Side-chain changes in an antibody Fv directed at a Spo0E family protein

The target was an aspartyl-phosphate phosphatase Spo0E family protein from Bacillales.

Target sequence: MIGILINDMEQKEMQYLIKREMDEILFDLKDERIDHIVKRAMEERYKILFSLFKRVASPNDCLKYMRNSQCNEQKG

Starting Fv, with heavy and light chains each numbered sequentially: VH: QITLKESGPTLVKPTQTLTLTCTFSGFSISGLLTVASWIRQPPGKALEWLALIFGVDYEVNNPSLKSRLTVTKDTSKNQVVLTMTNMDPVDTATYYCARFDSYQGFDYWGQGTLVTVSS VL: DIQMTQSPSSLSTSVGDRVTITCRASQGIDKLLAWYQQKPGKAPKLLIYEASSLQSGVASRFSGSGSGTDFTFTISSLQPEDVATYFCQQDNNLPFTFGQGTKLEIK

Folding the sequences together gives this model.
Amino acid sequence: MIGILINDMEQKEMQYLIKREMDEILFDLKDERIDHIVKRAMEERYKILFSLFKRVASPNDCLKYMRNSQCNEQKG
Amino acid sequence: QITLKESGPTLVKPTQTLTLTCTFSGFSISGLLTVASWIRQPPGKALEWLALIFGVDYEVNNPSLKSRLTVTKDTSKNQVVLTMTNMDPVDTATYYCARFDSYQGFDYWGQGTLVTVSS
Amino acid sequence: DIQMTQSPSSLSTSVGDRVTITCRASQGIDKLLAWYQQKPGKAPKLLIYEASSLQSGVASRFSGSGSGTDFTFTISSLQPEDVATYFCQQDNNLPFTFGQGTKLEIK
Repeated sequence: MIGILINDMEQKEMQYLIKREMDEILFDLKDERIDHIVKRAMEERYKILFSLFKRVASPNDCLKYMRNSQCNEQKG
Repeated sequence: QITLKESGPTLVKPTQTLTLTCTFSGFSISGLLTVASWIRQPPGKALEWLALIFGVDYEVNNPSLKSRLTVTKDTSKNQVVLTMTNMDPVDTATYYCARFDSYQGFDYWGQGTLVTVSS
Repeated sequence: DIQMTQSPSSLSTSVGDRVTITCRASQGIDKLLAWYQQKPGKAPKLLIYEASSLQSGVASRFSGSGSGTDFTFTISSLQPEDVATYFCQQDNNLPFTFGQGTKLEIK
């Protein structure tokens, strides 16, 4: 178990970086050229990223992420 | 056609644990961005949001009930499961599962199941 | 928690009349408010989302307006099948919260 201490600016940056990586994975999962085994690994990576995100984000931050992510999915 | 159906016991005794299952048809709950929720309505009273589960396992519970609720997905059965501990007569209500769309709100609901908590 | 207060709590009016129901949020919720219709023994049915957008398959006599804290739901010409309880609900903040409902009856 490793713990770290972060300030408010570091917390915001972590949220940004994690959301960016999660969004990239969601975009790549739409690519039909990617093998299904690789896509499964991407999904596992997404799960890890979201578990980190919820540790640095409030429930309302997560709600905002859910809205933005669902909106981007509808756009394609 | 998207449908949701709640199943589980209709009568429980005080202090027992309630387990309700929501089965989805026409829609897969295995997506990374899917949101399912549980909502209850005591007879003649307002709806109360209980919890949601986002994606794989991100659960958010109503703070008023947070220590009593667990929501999980069983993607192999296309089901979402609510567990609620230490039931009390005040928990008597119709329990609904619903799909949440962050743009459209609760667009699909199950028919509901009345759970009575009585000695 | 954001409290949602509906007015009136009940309303009795005639077929063809205009019905107006209001909903007030205890703090700003932008336009993230939905209206539901619930008939006895049935689950709620979504009518209006994002304060004013009509859900697919819902009759055009239903409408909604407002933003911030004050919202209005209107039935332009009441029909017999509109006898129900109507609820507002905010999804701007967790926990999601519902209004206490307005029971609509026909005289």

All structures and binding outcomes described here were computed, and none was measured.

1. The heavy V35I, D101N variant was predicted to bind the target better than the starting design. In CDR-H1, valine had only grazed target M66, whereas the longer isoleucine rested against it. Heavy 101, in CDR-H3, lost its charge but stayed at the fringe of target Q70 and Q74. Closer hydrophobic packing may have helped, although neither change was tested alone. This variant became the reference, the design on which further changes were made.

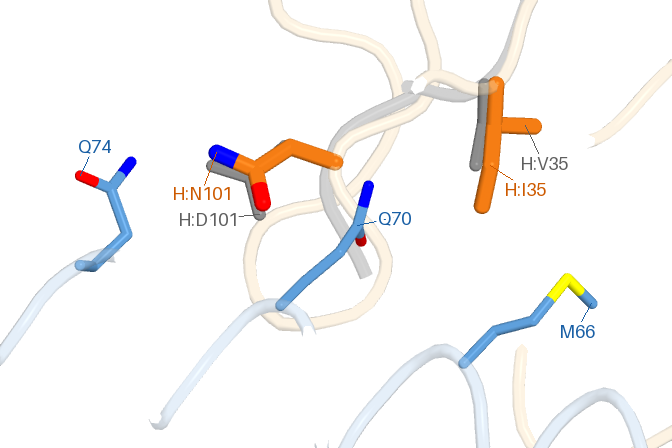
Heavy V35I and D101N near target M66, Q70 and Q74, with old side chains gray, new ones orange and target residues blue. Here and below, any dashes link polar atoms that lie close in one sampled model; the text goes by what most predictions agree on, which may be fewer bonds.

2. The binder was changed by heavy L32F and N101R, and predicted binding was impaired. Heavy L32, in CDR-H1, had lain against target E43, Y46 and K47. Phenylalanine kept E43 but exchanged the others for target L26 and L29, while the arginine remained peripheral. The ring may have suited the leucine's site poorly, and the reference was retained.

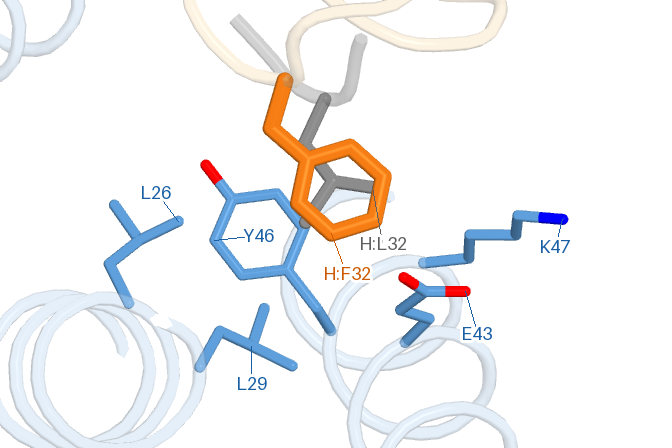
Heavy L32F among target L26, L29, E43, Y46 and K47.

3. The binder bearing heavy L32T and Y58R was expected to hold the target far less well than the reference. The pose shifted, and threonine met target S51 instead of the leucine's partners. In CDR-H2, tyrosine had covered target F50, K54 and C62; arginine kept K54 and hydrogen-bonded to the target backbone at K54 and A57. These polar contacts apparently could not replace the lost hydrophobic packing, and both changes were dropped.

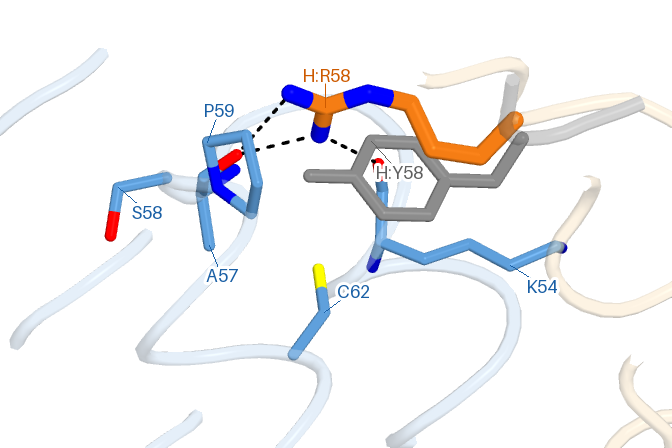
Heavy Y58R near target K54, A57 and C62, with the old binder laid onto the new pose.

4. The heavy I35V, S102T variant bound worse than the reference in the prediction. Valine withdrew from target M66. In CDR-H3, threonine preserved most of the serine's hydrogen bonding to target R67 and Q70 and added packing against M66 and Q70, but its own backbone no longer bonded to R67. A branched side chain may have been awkward so close to the target helix. Neither change was kept.

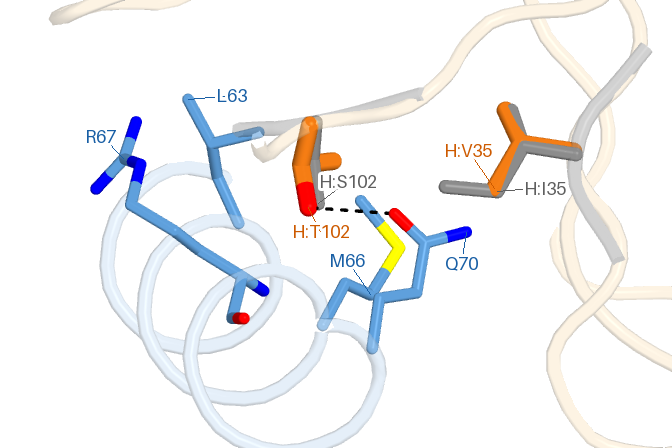
Heavy S102T and I35V beside target L63, M66, R67 and Q70.

5. Heavy L32F and L33F were introduced into CDR-H1, and a large loss of predicted binding followed. Heavy F33 reproduced the leucine's contacts with target L26, S69, Q70 and E73, while heavy F32 gave up target K47 for L29. So modest a rearrangement did not explain the size of the loss, although adjacent rings may have strained the loop. The reference stood.

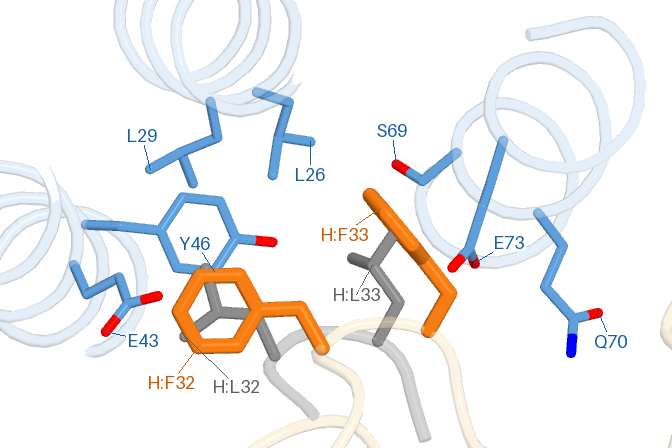
Heavy L33F and L32F with target L26, L29, Y46, Q70 and E73.

6. The binder bearing heavy F54M and S102A was predicted to hold the target better than the reference. In CDR-H2, methionine kept the phenylalanine's contacts with target F50 and M66 and also reached C62 and L63, perhaps because a flexible chain could follow this hydrophobic surface. Alanine surrendered the serine's side-chain hydrogen bonds, yet retained the backbone bonds to target R67 and Q70 and touched C71. Nearby, heavy F100 gained contact with target L63, and heavy Y103 with target N68. The credit could not be divided, and both changes entered the new reference.

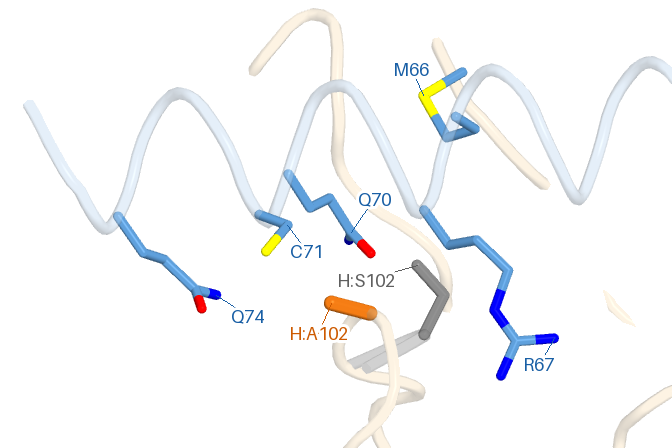
Heavy S102A beside target R67, Q70 and C71.

7. The heavy Y103K, light F96L variant was computed to bind worse than this reference. The CDR-H3 tyrosine had leaned on target R67 and N68 and hydrogen-bonded to N68, whereas lysine met only C71. In CDR-L3, leucine scarcely reached target L63, against which phenylalanine had rested. The salt bridge from light D91 to target R67 also disappeared. Either ring could have mattered, and both were restored.

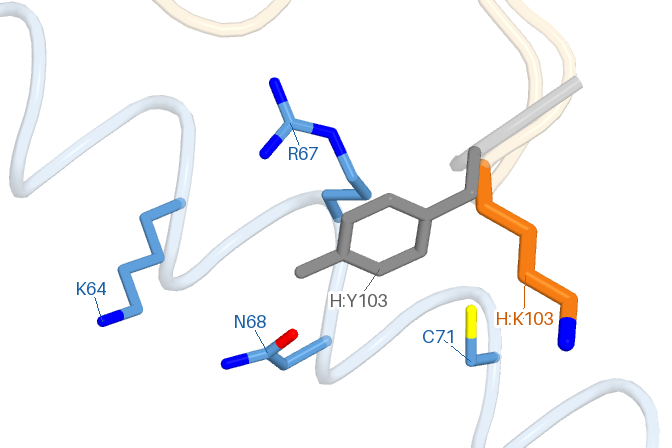
Heavy Y103K near target K64, R67, N68 and C71.

8. The same positions received heavy Y103R and light F96A, which impaired modelled binding. Arginine, like lysine, left target R67 and N68 for C71, and alanine made no lasting contact. A positive charge was plausibly ill suited to the neighborhood of target K64 and R67, but the loss of packing at target L63 offered an equally good explanation. The variant was set aside.

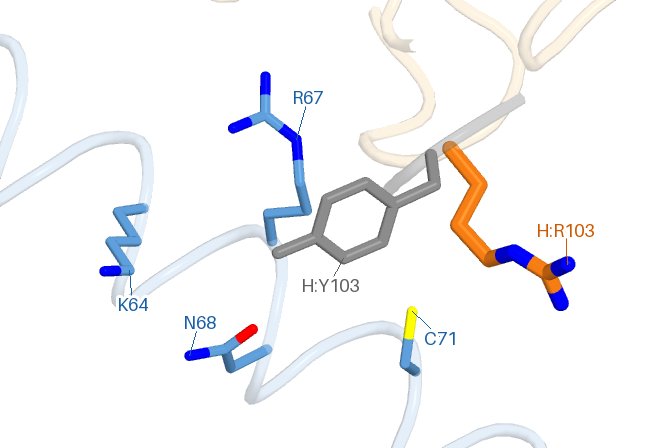
Heavy Y103R near target K64, R67, N68 and C71.

9. With heavy Y58W and F100Q, the binder was expected to adhere less well than the reference. Tryptophan kept the tyrosine's partners, target F50, K54 and C62, although heavy M54 lost touch with F50. In CDR-H3, glutamine lacked both the phenylalanine's packing against target L63 and R67 and its backbone hydrogen bond to Q70. That polar replacement seemed the likelier cause, and neither change was carried forward.

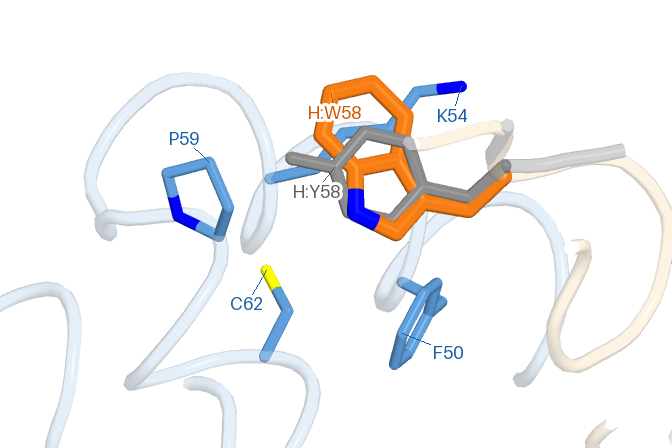
Heavy Y58W with target F50, K54, P59 and C62.

10. The heavy L33Y, light L94Y variant was predicted to bind far worse than the reference. Heavy Y33 traded target L26 and M66 for K47 and F50, and heavy L32 lost its hold on target E43, Y46 and K47. Light Y94, in CDR-L3, preserved the leucine's contacts with target P59, N60 and L63. The damage therefore probably arose in CDR-H1, where the ring appeared to displace its neighbor. Both changes were discarded.

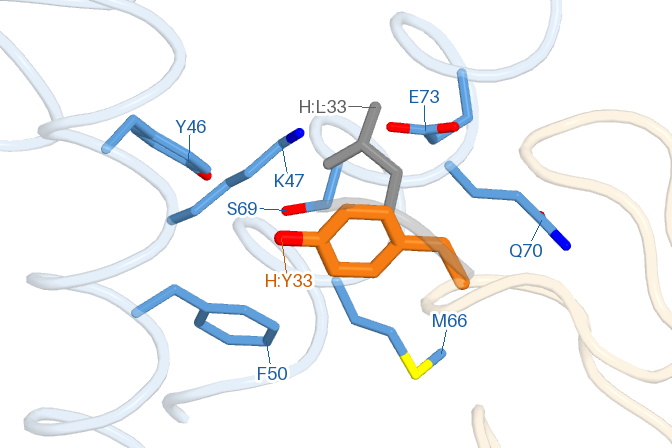
Heavy L33Y among target K47, F50, M66, Q70 and E73.

11. The binder was changed by heavy L32K and light F96M, and predicted binding fell sharply. Lysine found no stable partner, the pose moved, and heavy L33 lost its packing against target L26, M66 and Q70. Methionine merely brushed target L63. Placing a positive charge where leucine had lain beside target K47 may have dislodged CDR-H1. The reference was unchanged.

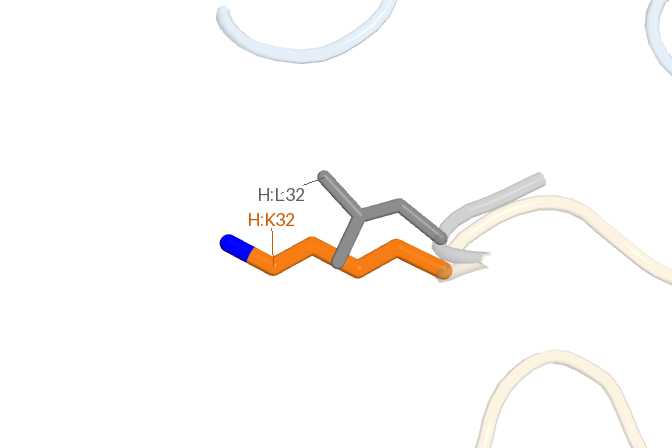
Heavy L32K, with the old binder laid onto the new pose and no target residue near enough to draw.

12. The binder bearing heavy N101T and light L94M was modelled as holding the target less well than the reference. Heavy N101 hydrogen-bonded to target Q74 in this reference; threonine did not, and the backbone bond from heavy F100 to target Q70 vanished too. Methionine matched the leucine's contacts with target P59, N60 and L63, which suggested that the cost lay in the hydrogen bonds of CDR-H3. Neither change was adopted.

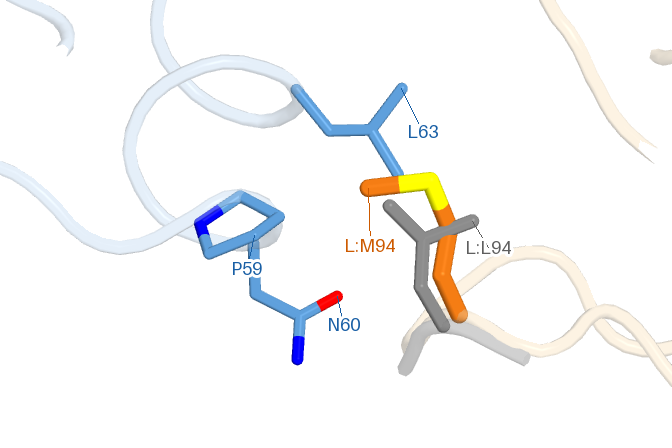
Light L94M beside target P59, N60 and L63.

13. The heavy L32R, L33K variant was expected to bind far worse than the reference. Arginine lost target E43 and Y46 and brought its positive charge close to that of K47. Lysine formed a salt bridge with target E73 and a hydrogen bond to S69, but abandoned L26 and M66. Heavy M54 and Y58 also came away from target F50. Repulsion and lost packing seemingly outweighed the new polar bonds, and the leucines were retained.

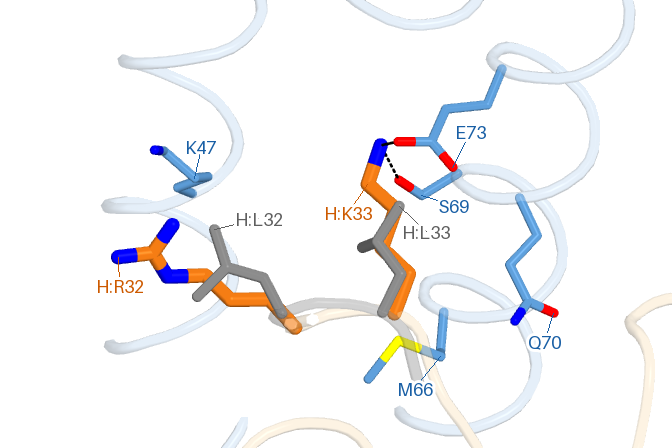
Heavy L33K and L32R near target K47, S69 and E73, with the old binder laid onto the new pose.

14. Heavy I35V and V56T were introduced, with no net effect on predicted binding. This time valine stayed against target M66, while threonine in CDR-H2 loosened the contact that heavy V56 had made with target K47. Both positions thus seemed tolerant of small changes, a reason not to ascribe rounds 1 and 4 to heavy 35 alone. The reference remained in place.

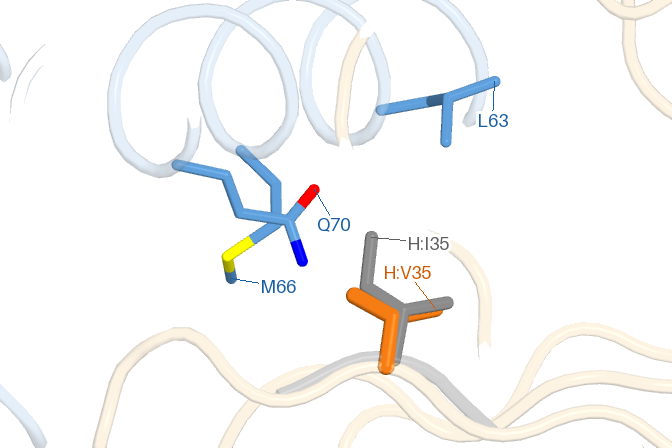
Heavy I35V near target L63, M66 and Q70.

15. The binder bearing heavy L32Y and F100W was predicted to hold the target much more weakly than the reference. Of the leucine's partners, tyrosine kept only target K47, and heavy L33 lost its packing against target L26, M66 and Q70. Tryptophan still covered target L63 and R67 but lacked the backbone bond to Q70. Added bulk may have unseated either loop, and the changes were dropped.

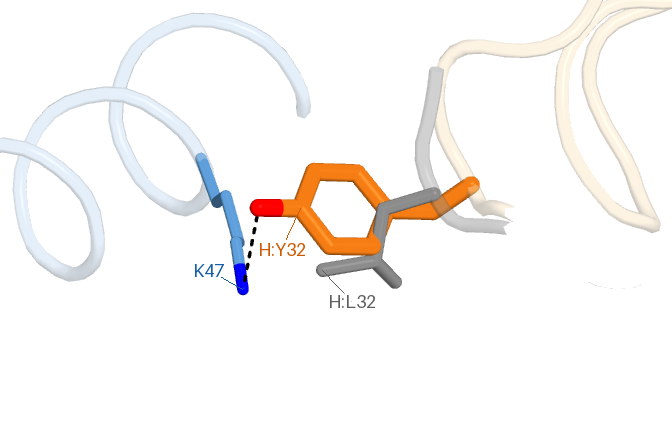
Heavy L32Y beside target K47, with the old binder laid onto the new pose.

16. The heavy L32I, L33I variant was computed to bind about as well as the reference. The isoleucines preserved all the leucines' contacts, including the backbone hydrogen bond from heavy 33 to target Q70, and heavy I32 also reached target L26. Aliphatic character and size apparently mattered more here than the position of the branch. The reference was kept.

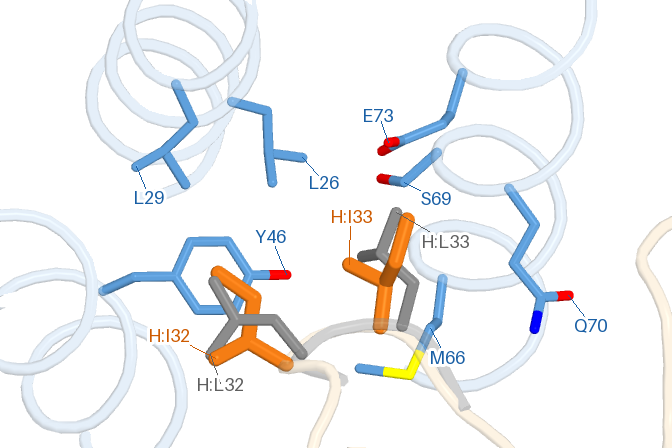
Heavy L33I and L32I among target L26, Y46, M66, Q70 and E73.

The best design was therefore the reference from round 6, carrying heavy V35I, F54M, D101N and S102A. It was predicted to bind far better than the starting Fv, and its interface was modelled with confidence.

Final sequence: VH: QITLKESGPTLVKPTQTLTLTCTFSGFSISGLLTIASWIRQPPGKALEWLALIMGVDYEVNNPSLKSRLTVTKDTSKNQVVLTMTNMDPVDTATYYCARFNAYQGFDYWGQGTLVTVSS VL: DIQMTQSPSSLSTSVGDRVTITCRASQGIDKLLAWYQQKPGKAPKLLIYEASSLQSGVASRFSGSGSGTDFTFTISSLQPEDVATYFCQQDNNLPFTFGQGTKLEIK

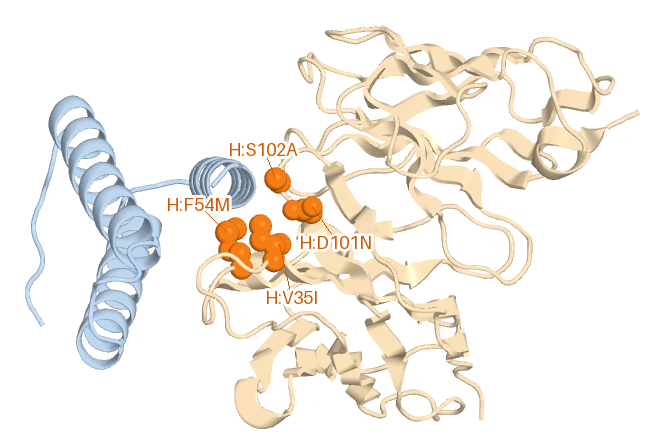
The whole final complex, with the target pale blue, the binder pale orange and side chains that differ from the start as orange spheres.

Because changes came in pairs, the preferences of single positions remained inferences. Against this helical target, the predictions most clearly favored leucine or isoleucine at heavy 32 and 33, the first facing target E43, Y46 and K47 and the second reaching target L26 and M66. They also favored methionine at heavy 54 and tyrosine at heavy 58 over target F50 and C62, with isoleucine or valine at heavy 35 beside target M66. Around target L63, the preferred side chains were hydrophobic: phenylalanine at heavy 100 and light 96, and leucine at light 94.

Along the stretch from target R67 to Q74, the predictions favored hydrogen bonding from heavy N101 and Y103, a small alanine at heavy 102 with its backbone bonds intact, and the salt bridge from light D91 to target R67. They disfavored variants with a positive charge at heavy 103 or no ring at light 96, and above all those with aromatic, polar or positively charged side chains in place of heavy L32 or L33, even when a new salt bridge formed.